# Comparing minibinder variants against a helix-turn-helix domain protein

The starting design is a 94-residue helical minibinder, and its target is a helix-turn-helix domain protein from Lactobacillales. The target sequence may cover just one domain of that protein.

Target: MQKMTLKTLRTLKNWRQADAAKAIDVSVNTWGNWERGKTEPTVTQAYQIATTFGVSIDDIIFLHKIAV

Starting design: SEERREVERKILRTKMKINRGLNEMREKYPDDPGFEEALAIKEKASAYFKEAKTASVEEQKKLLKLMKKELKKMKKVVRSVREKYGVKPSEDDD

Predicted complex (target, then binder):
């Protein structure tokens, strides 16, 4: 199974963090925190990410539990 | 809204743990009968996850409990298969 992090999905499209944040309607800080695993998207946001990048939600690696 | 965000974070986290169990089964034990069991567990958890998209917070809490039951089943399947092939048990969230 091919699995991709949010960072990989974004960079494959040649998008900056700001571009991805705009596409999902969140702040750049929020998107960056998701990439680093500091916070997690909601269920709805996870589906929006999957739709935006044209992948199944099951193929996305959401990082988890980076200490703050 | 804080309560809903926290429940949804737990739902996503639980889904990802279930996905990791299926991925291990697919990559390391694709011919073991436990793979079919793991696939069924993932499919049920995926249905709950999809339902959570439009559910109220109270329904999301019920869905989270159901998903955690599926995670427990997945951990048992993976652990059982690992032991079958001589892999030492690792610490998990049991």
């Amino acid at each position: 199974m091919q699995k991709m992090t949010l960072k990989t999905l974004r960079t494959l499209k040649n998008w900056r963090q700001a571009d991805a944040a705009k596409a999902i309607d969140v702040s750049v800080n929020t998107w960056g925190n998701w990439e680093r695993g500091k916070t997690e998207p909601t269920v709805t946001q996870a589906y929006q990410i999957a739709t935006t990048f044209g992948v199944s939600i099951d193929d996305i690696i959401f990082l988890h539990k980076i200490a703050v | 809204s804080e309560e809903r965000r926290e429940v949804e974070r737990k739902i996503l986290r639980t889904k990802m743990k279930i996905n990791r169990g299926l991925n291990e089964m697919r990559e390391k034990y694709p011919d073991d009968p436990g793979f079919e069991e793991a696939l069924a567990i993932k499919e049920k958890a995926s249905a709950y996850f999809k339902e959570a998209k439009t559910a109220s917070v109270e329904e999301q809490k019920k869905l989270l409990k159901l998903m955690k039951k599926e995670l427990k089943k997945m951990k048992k399947v993976v652990r059982s298969v690992r032991e079958k092939y001589g892999v030492k048990p690792s610490e998990d969230d049991d």

All structures and binding effects here are predictions from scoring modelled interfaces, not measurements.

The binder lays its first two helices against the target. On helix 1, Glu8 hydrogen bonds to the backbone of target Val43, Ile11 rests against that same valine, and Leu12 and Met16 meet target Phe62. Binder Arg13 forms a salt bridge with target Glu40. On helix 2, Phe49 sits among target Val43, Tyr47 and Ile57, and Lys53 lies against Tyr47. Each helix also sends a lysine, Lys15 or Lys42, to pair with target Asp58.

Each mutant is built on and compared with the best design so far, called the template. Mutations always refer to the binder.

Mutant 1. R26E+F49W is inferior to the starting design by the score. In the template, Arg26 only grazes target Met1, while Phe49 occupies the hydrophobic patch of target Val43, Tyr47 and Ile57. The mutant cannot be placed reliably, so its contacts are unknown. Tryptophan may be too bulky for the patch, but the charge reversal at position 26 could also contribute.

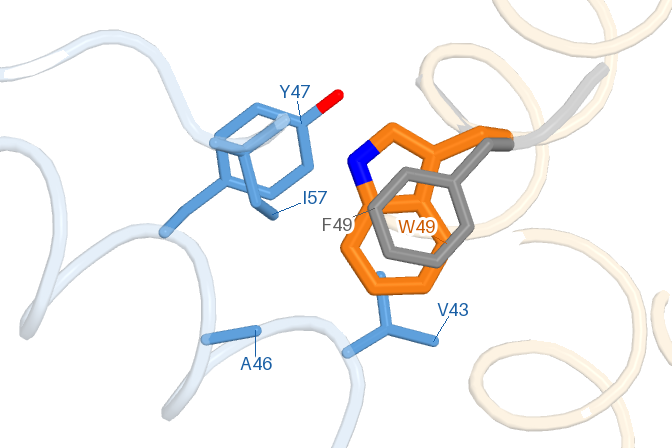
F49W, laid onto the template's pose beside target Val43, Tyr47 and Ile57, with the old side chain in gray, the new one in orange and target residues in blue. Only one of the repeated predictions is pictured each time, with dashes for its possible hydrogen bonds; a bond that most other predictions lack is treated as absent in the text.

Mutant 2. K15Q+M16S is computed to be unfavorable. Glutamine lacks the charge that pairs binder Lys15 with target Asp58, and serine offers target Phe62 a small polar group in place of a hydrophobic chain. Either change to helix 1 could account for the result, and the model gives no dependable binding arrangement to inspect.

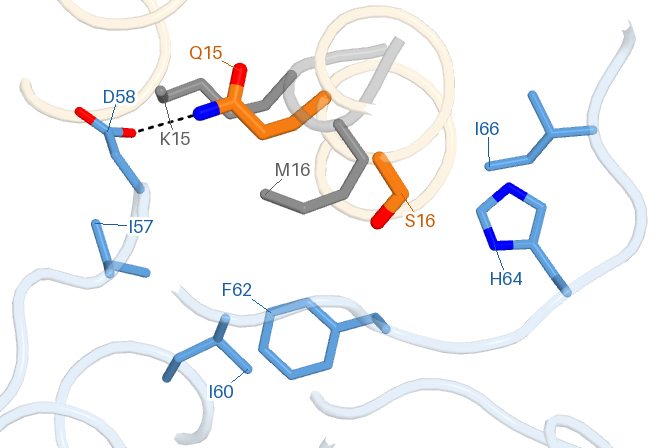
K15Q+M16S, with target residues including Asp58 and Phe62.

Mutant 3. K53L is expected to enhance affinity and becomes the template. Where the lysine on helix 2 touches only target Tyr47, leucine reaches Val43 and Thr44 as well. A branched, uncharged side chain probably covers this largely nonpolar surface better. Elsewhere, binder Arg13 loses its hydrogen bond and packing with target His64, a loss the design appears to tolerate.

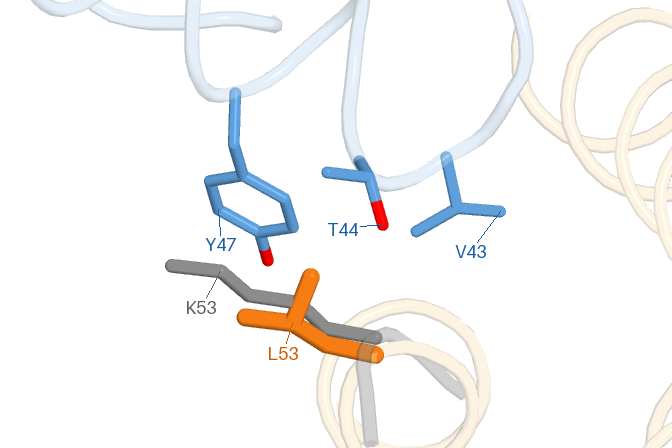
K53L beside target Val43, Thr44 and Tyr47.

Mutant 4. K42L is far inferior by the score. The template's Lys42 reaches from helix 2 to form a salt bridge with target Asp58, and with leucine there the complex is no longer predicted with confidence. This is the same substitution as at position 53, but the surroundings differ: a leucine has nothing to offer a carboxylate, which likely explains the opposite result.

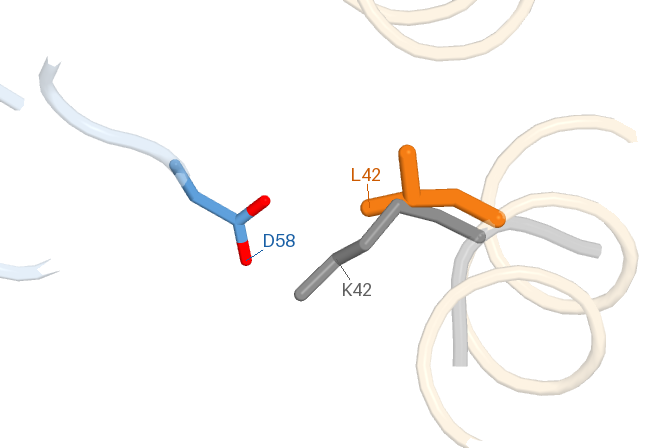
K42L beside target Asp58.

Mutant 5. R5E+R26M is computed to be favorable, and both mutations are carried forward. Near the start of helix 1, Glu5 settles against target Thr42, which the arginine only brushes. At the other end, the template's Arg26 lies close to the positive charge of target Lys3, whereas Met26 makes no lasting target contact. Closer packing, relief of charge repulsion or both may be at work.

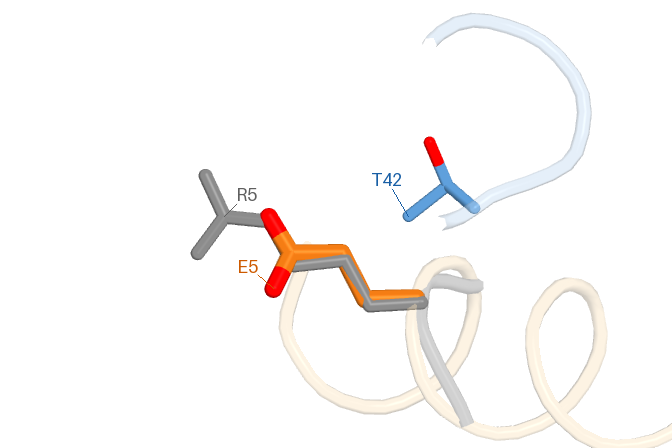
R5E beside target Thr42.

Mutant 6. With M16N+P30L, affinity is expected to be greatly reduced. Binder Met16 lies against target Phe62, while Pro30 sits in a loop with no regular target partner. No trustworthy pose emerges for the mutant. As with serine, a polar residue at position 16 may be a poor neighbor for the aromatic ring, though removing the proline could also disturb the binder's own shape.

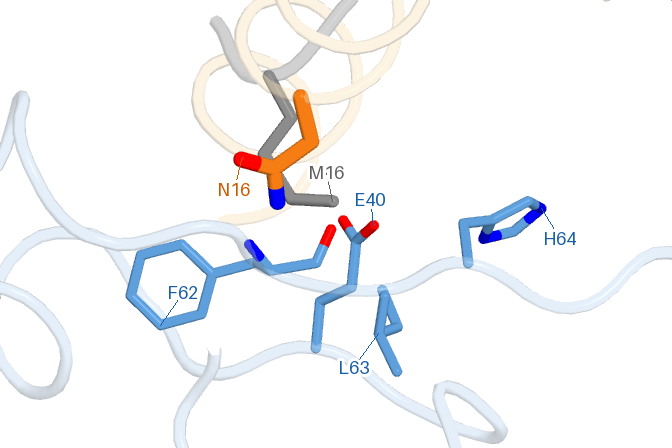
M16N, with target Glu40, Phe62, Leu63 and His64.

Mutant 7. K88P is about neutral by the score, so the template keeps its lysine. Position 88 is in the loop near the binder's C-terminus, and neither residue holds a contact with the target. Proline often disrupts helices, but this tail seems to accommodate it.

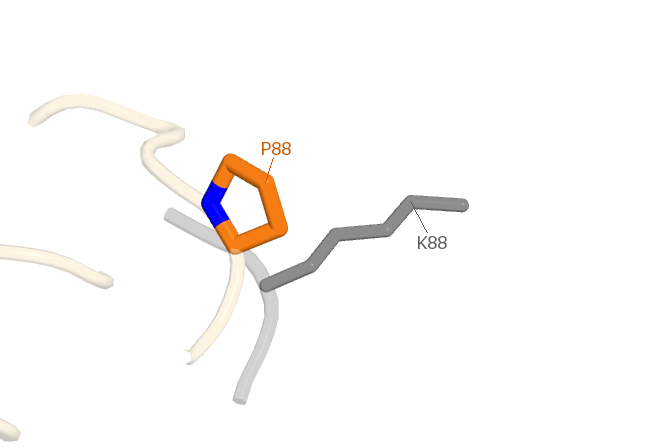
K88P, with no target residue near enough to draw.

Mutant 8. E8A+K75M is computed to be strongly unfavorable. In the template, Glu8 nestles against target Thr42 and Val43 and hydrogen bonds to the backbone of Val43 and Thr44. Those two residues begin a target helix, where exposed backbone NH groups suit a carboxylate. Alanine cannot make these bonds, and the mutant's placement is uncertain. Binder Lys75 on helix 3 has no stable target contact in this template, so E8A is the likelier cause, although the pair does not isolate it.

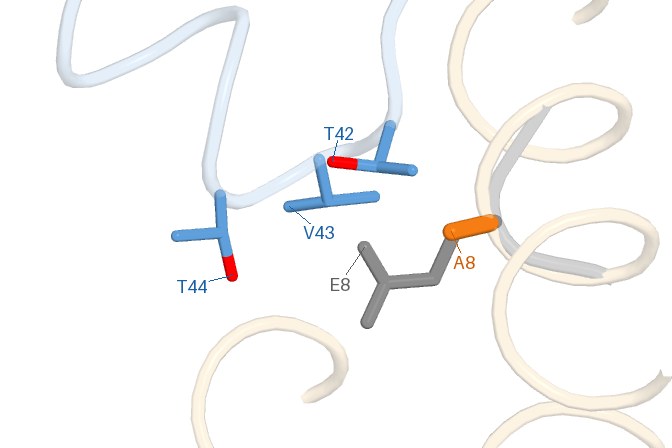
E8A, laid onto the template's pose beside target Thr42, Val43 and Thr44.

Mutant 9. By the score, S46A+L53K is far inferior to the template. Restoring Lys53 gives up the leucine that covers target Val43, Thr44 and Tyr47, while Ala46 removes a hydroxyl from a helix 2 position just within reach of target Asp58. The model finds no convincing fit. Mutant 3 suggests that the reversion explains some of the drop, and the serine's share remains open.

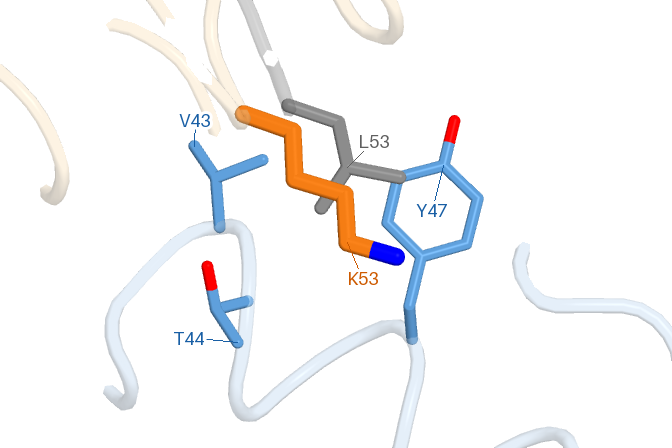
L53K beside target Val43, Thr44 and Tyr47.

Mutant 10. E8R is expected to reduce affinity sharply. This single mutation isolates the glutamate that bonds to the backbone of target Val43 and Thr44. Arginine is longer, positively charged and a hydrogen bond donor, so it is presumably mismatched to a site that calls for an acceptor. Its own contacts cannot be assigned reliably.

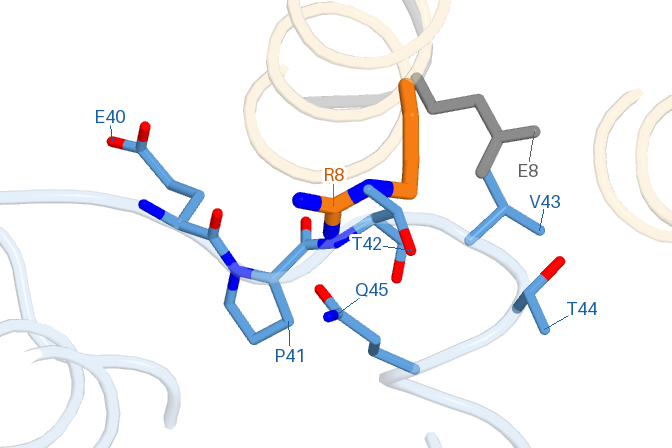
E8R, laid onto the template's pose near target residues Glu40 through Gln45.

Mutant 11. K15R is computed to be highly unfavorable. Arginine keeps the lysine's salt bridge to target Asp58 and adds packing against target Ile57, so the contacts do not explain the result. Even a swap that preserves charge can carry a large predicted cost.

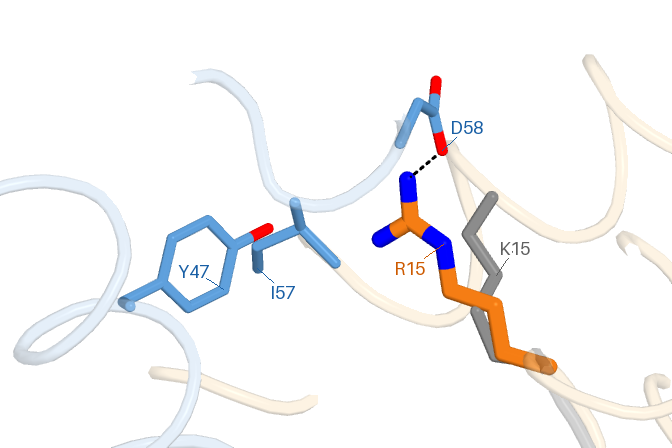
K15R, with target Tyr47, Ile57 and Asp58.

Mutant 12. E8M is inferior by the score, and by a wide margin. Methionine has roughly the reach of glutamate but no carboxylate to accept hydrogen bonds from the backbone of target Val43 and Thr44, and the binding mode is again unresolved. Together with alanine and arginine, it suggests that this site depends on glutamate's chemistry.

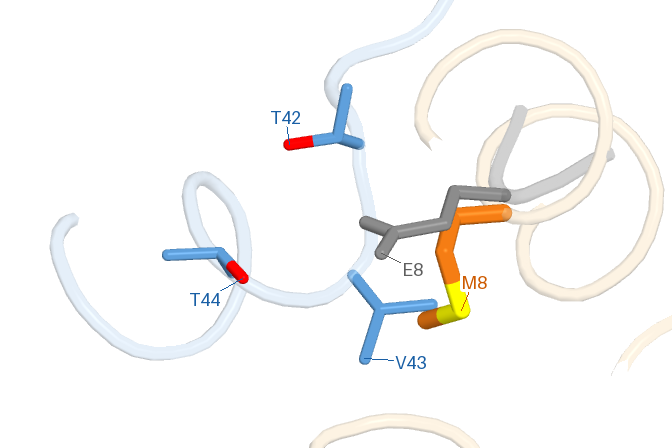
E8M, laid onto the template's pose beside target Thr42, Val43 and Thr44.

Mutant 13. F49M is superior by the score and joins the template. Methionine touches the same target residues as phenylalanine: Val43, Tyr47 and Ile57. The new contacts appear elsewhere, as binder Glu8 adds a hydrogen bond to target Thr44, and binder Arg13 and Arg20 meet target Leu63 and Ile66, respectively. A slimmer, more flexible side chain may let the whole binder seat better, which would also fit the result with tryptophan in mutant 1.

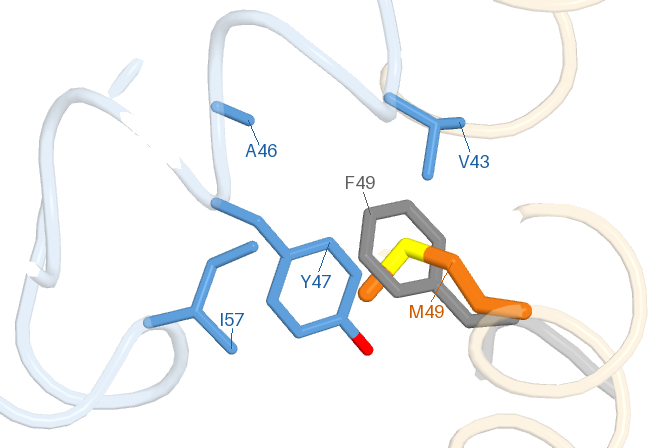
F49M among target Val43, Ala46, Tyr47 and Ile57.

Mutant 14. For I11W+R82K, the expectation is much reduced affinity. Binder Ile11 rests on target Val43, and Arg82 on helix 3 hydrogen bonds to the backbone of target Val68. Tryptophan might crowd the valine, or lysine might fail to reproduce the arginine's bond. With two mutations and no well-defined complex, these possibilities cannot be separated.

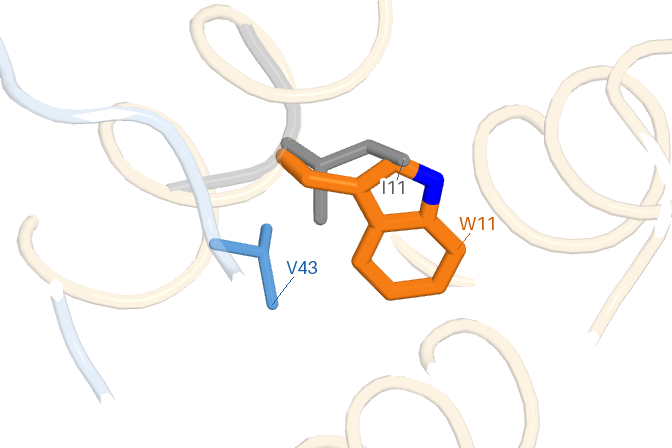
I11W beside target Val43.

Mutant 15. M16A+Q60L is expected to enhance affinity, and the pair is kept. Ala16 still touches target Phe62 and Leu63, as methionine does, while position 60 on helix 3 has no consistent target contact before or after. Binder Arg13 gains packing with target Ile66, Arg20 a hydrogen bond to the backbone of target His64, and Ser46 a hydrogen bond to target Asp58. Binder Leu53 loses touch with target Thr44. Alanine may allow a closer approach while staying nonpolar, unlike serine or asparagine, but an indirect effect of Leu60 is also possible.

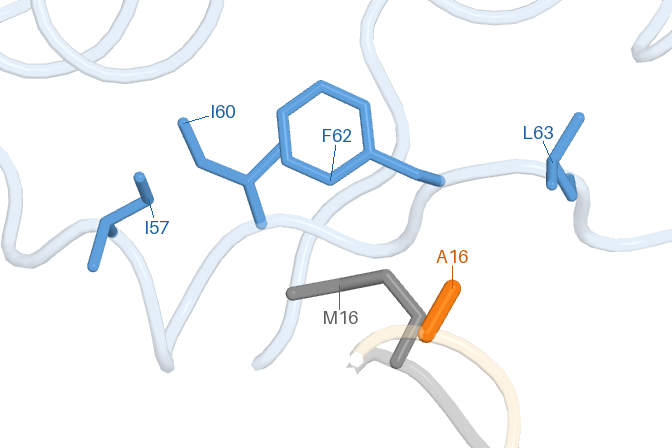
M16A, with target Ile57, Ile60, Phe62 and Leu63.

Mutant 16. E8Y+L12F is computed to be very unfavorable. In the template, Glu8 holds its hydrogen bonds to target Val43 and Thr44, and Leu12, one helical turn along, fits among target Glu40, Pro41, Ala46 and Phe62. The mutant yields no credible docked structure. Losing the carboxylate is probably costly again, and the two aromatic rings may add crowding, but L12F is not tested alone.

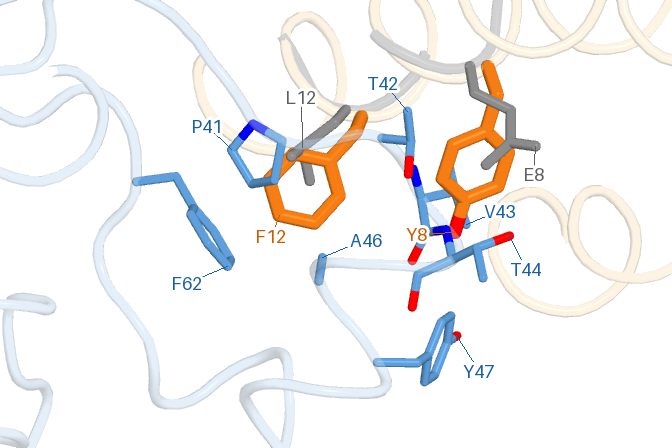
E8Y+L12F, laid onto the template's pose near target residues including Pro41, Val43, Thr44 and Phe62.

The best design of the series is mutant 15. It carries R5E+M16A+R26M+F49M+K53L+Q60L and is far superior to the starting design by the score, with a confidently predicted interface.

Final design: SEEREEVERKILRTKAKINRGLNEMMEKYPDDPGFEEALAIKEKASAYMKEALTASVEELKKLLKLMKKELKKMKKVVRSVREKYGVKPSEDDD

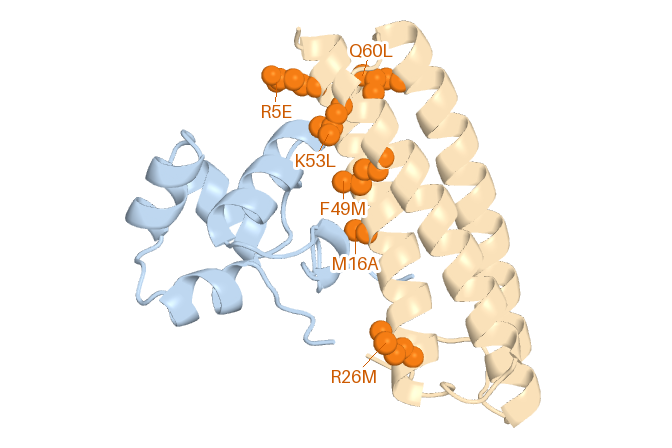
The whole final complex, with the target in pale blue, the binder in pale orange and the side chains that differ from the start as orange spheres.

So what does this target want from a binder? The predictions favor two polar anchors. One is a glutamate at binder position 8, accepting hydrogen bonds where the target helix begins at Val43 and Thr44. The other is the lysine pair at binder positions 15 and 42 around target Asp58, joined in the final model by the hydroxyl of Ser46.

Alongside these anchors, the predictions favor nonpolar side chains of modest size. Binder Met49 and Leu53, each supported by a single mutation, cover the patch around target Val43 and Tyr47. Binder Ile11 meets target Val43, and Leu12 and Ala16 meet target Phe62, although the evidence for these three comes from paired mutations. At the edge, binder Arg13 pairs with target Glu40 and Arg20 engages the target's C-terminal loop, contacts that no mutant tests directly.

The predictions argue against replacing Glu8, putting leucine at 42 or even arginine at 15. More tentatively, they disfavor bulky aromatics at binder positions 11, 12 and 49, polar residues at 16, and a positive charge at 26 near target Lys3.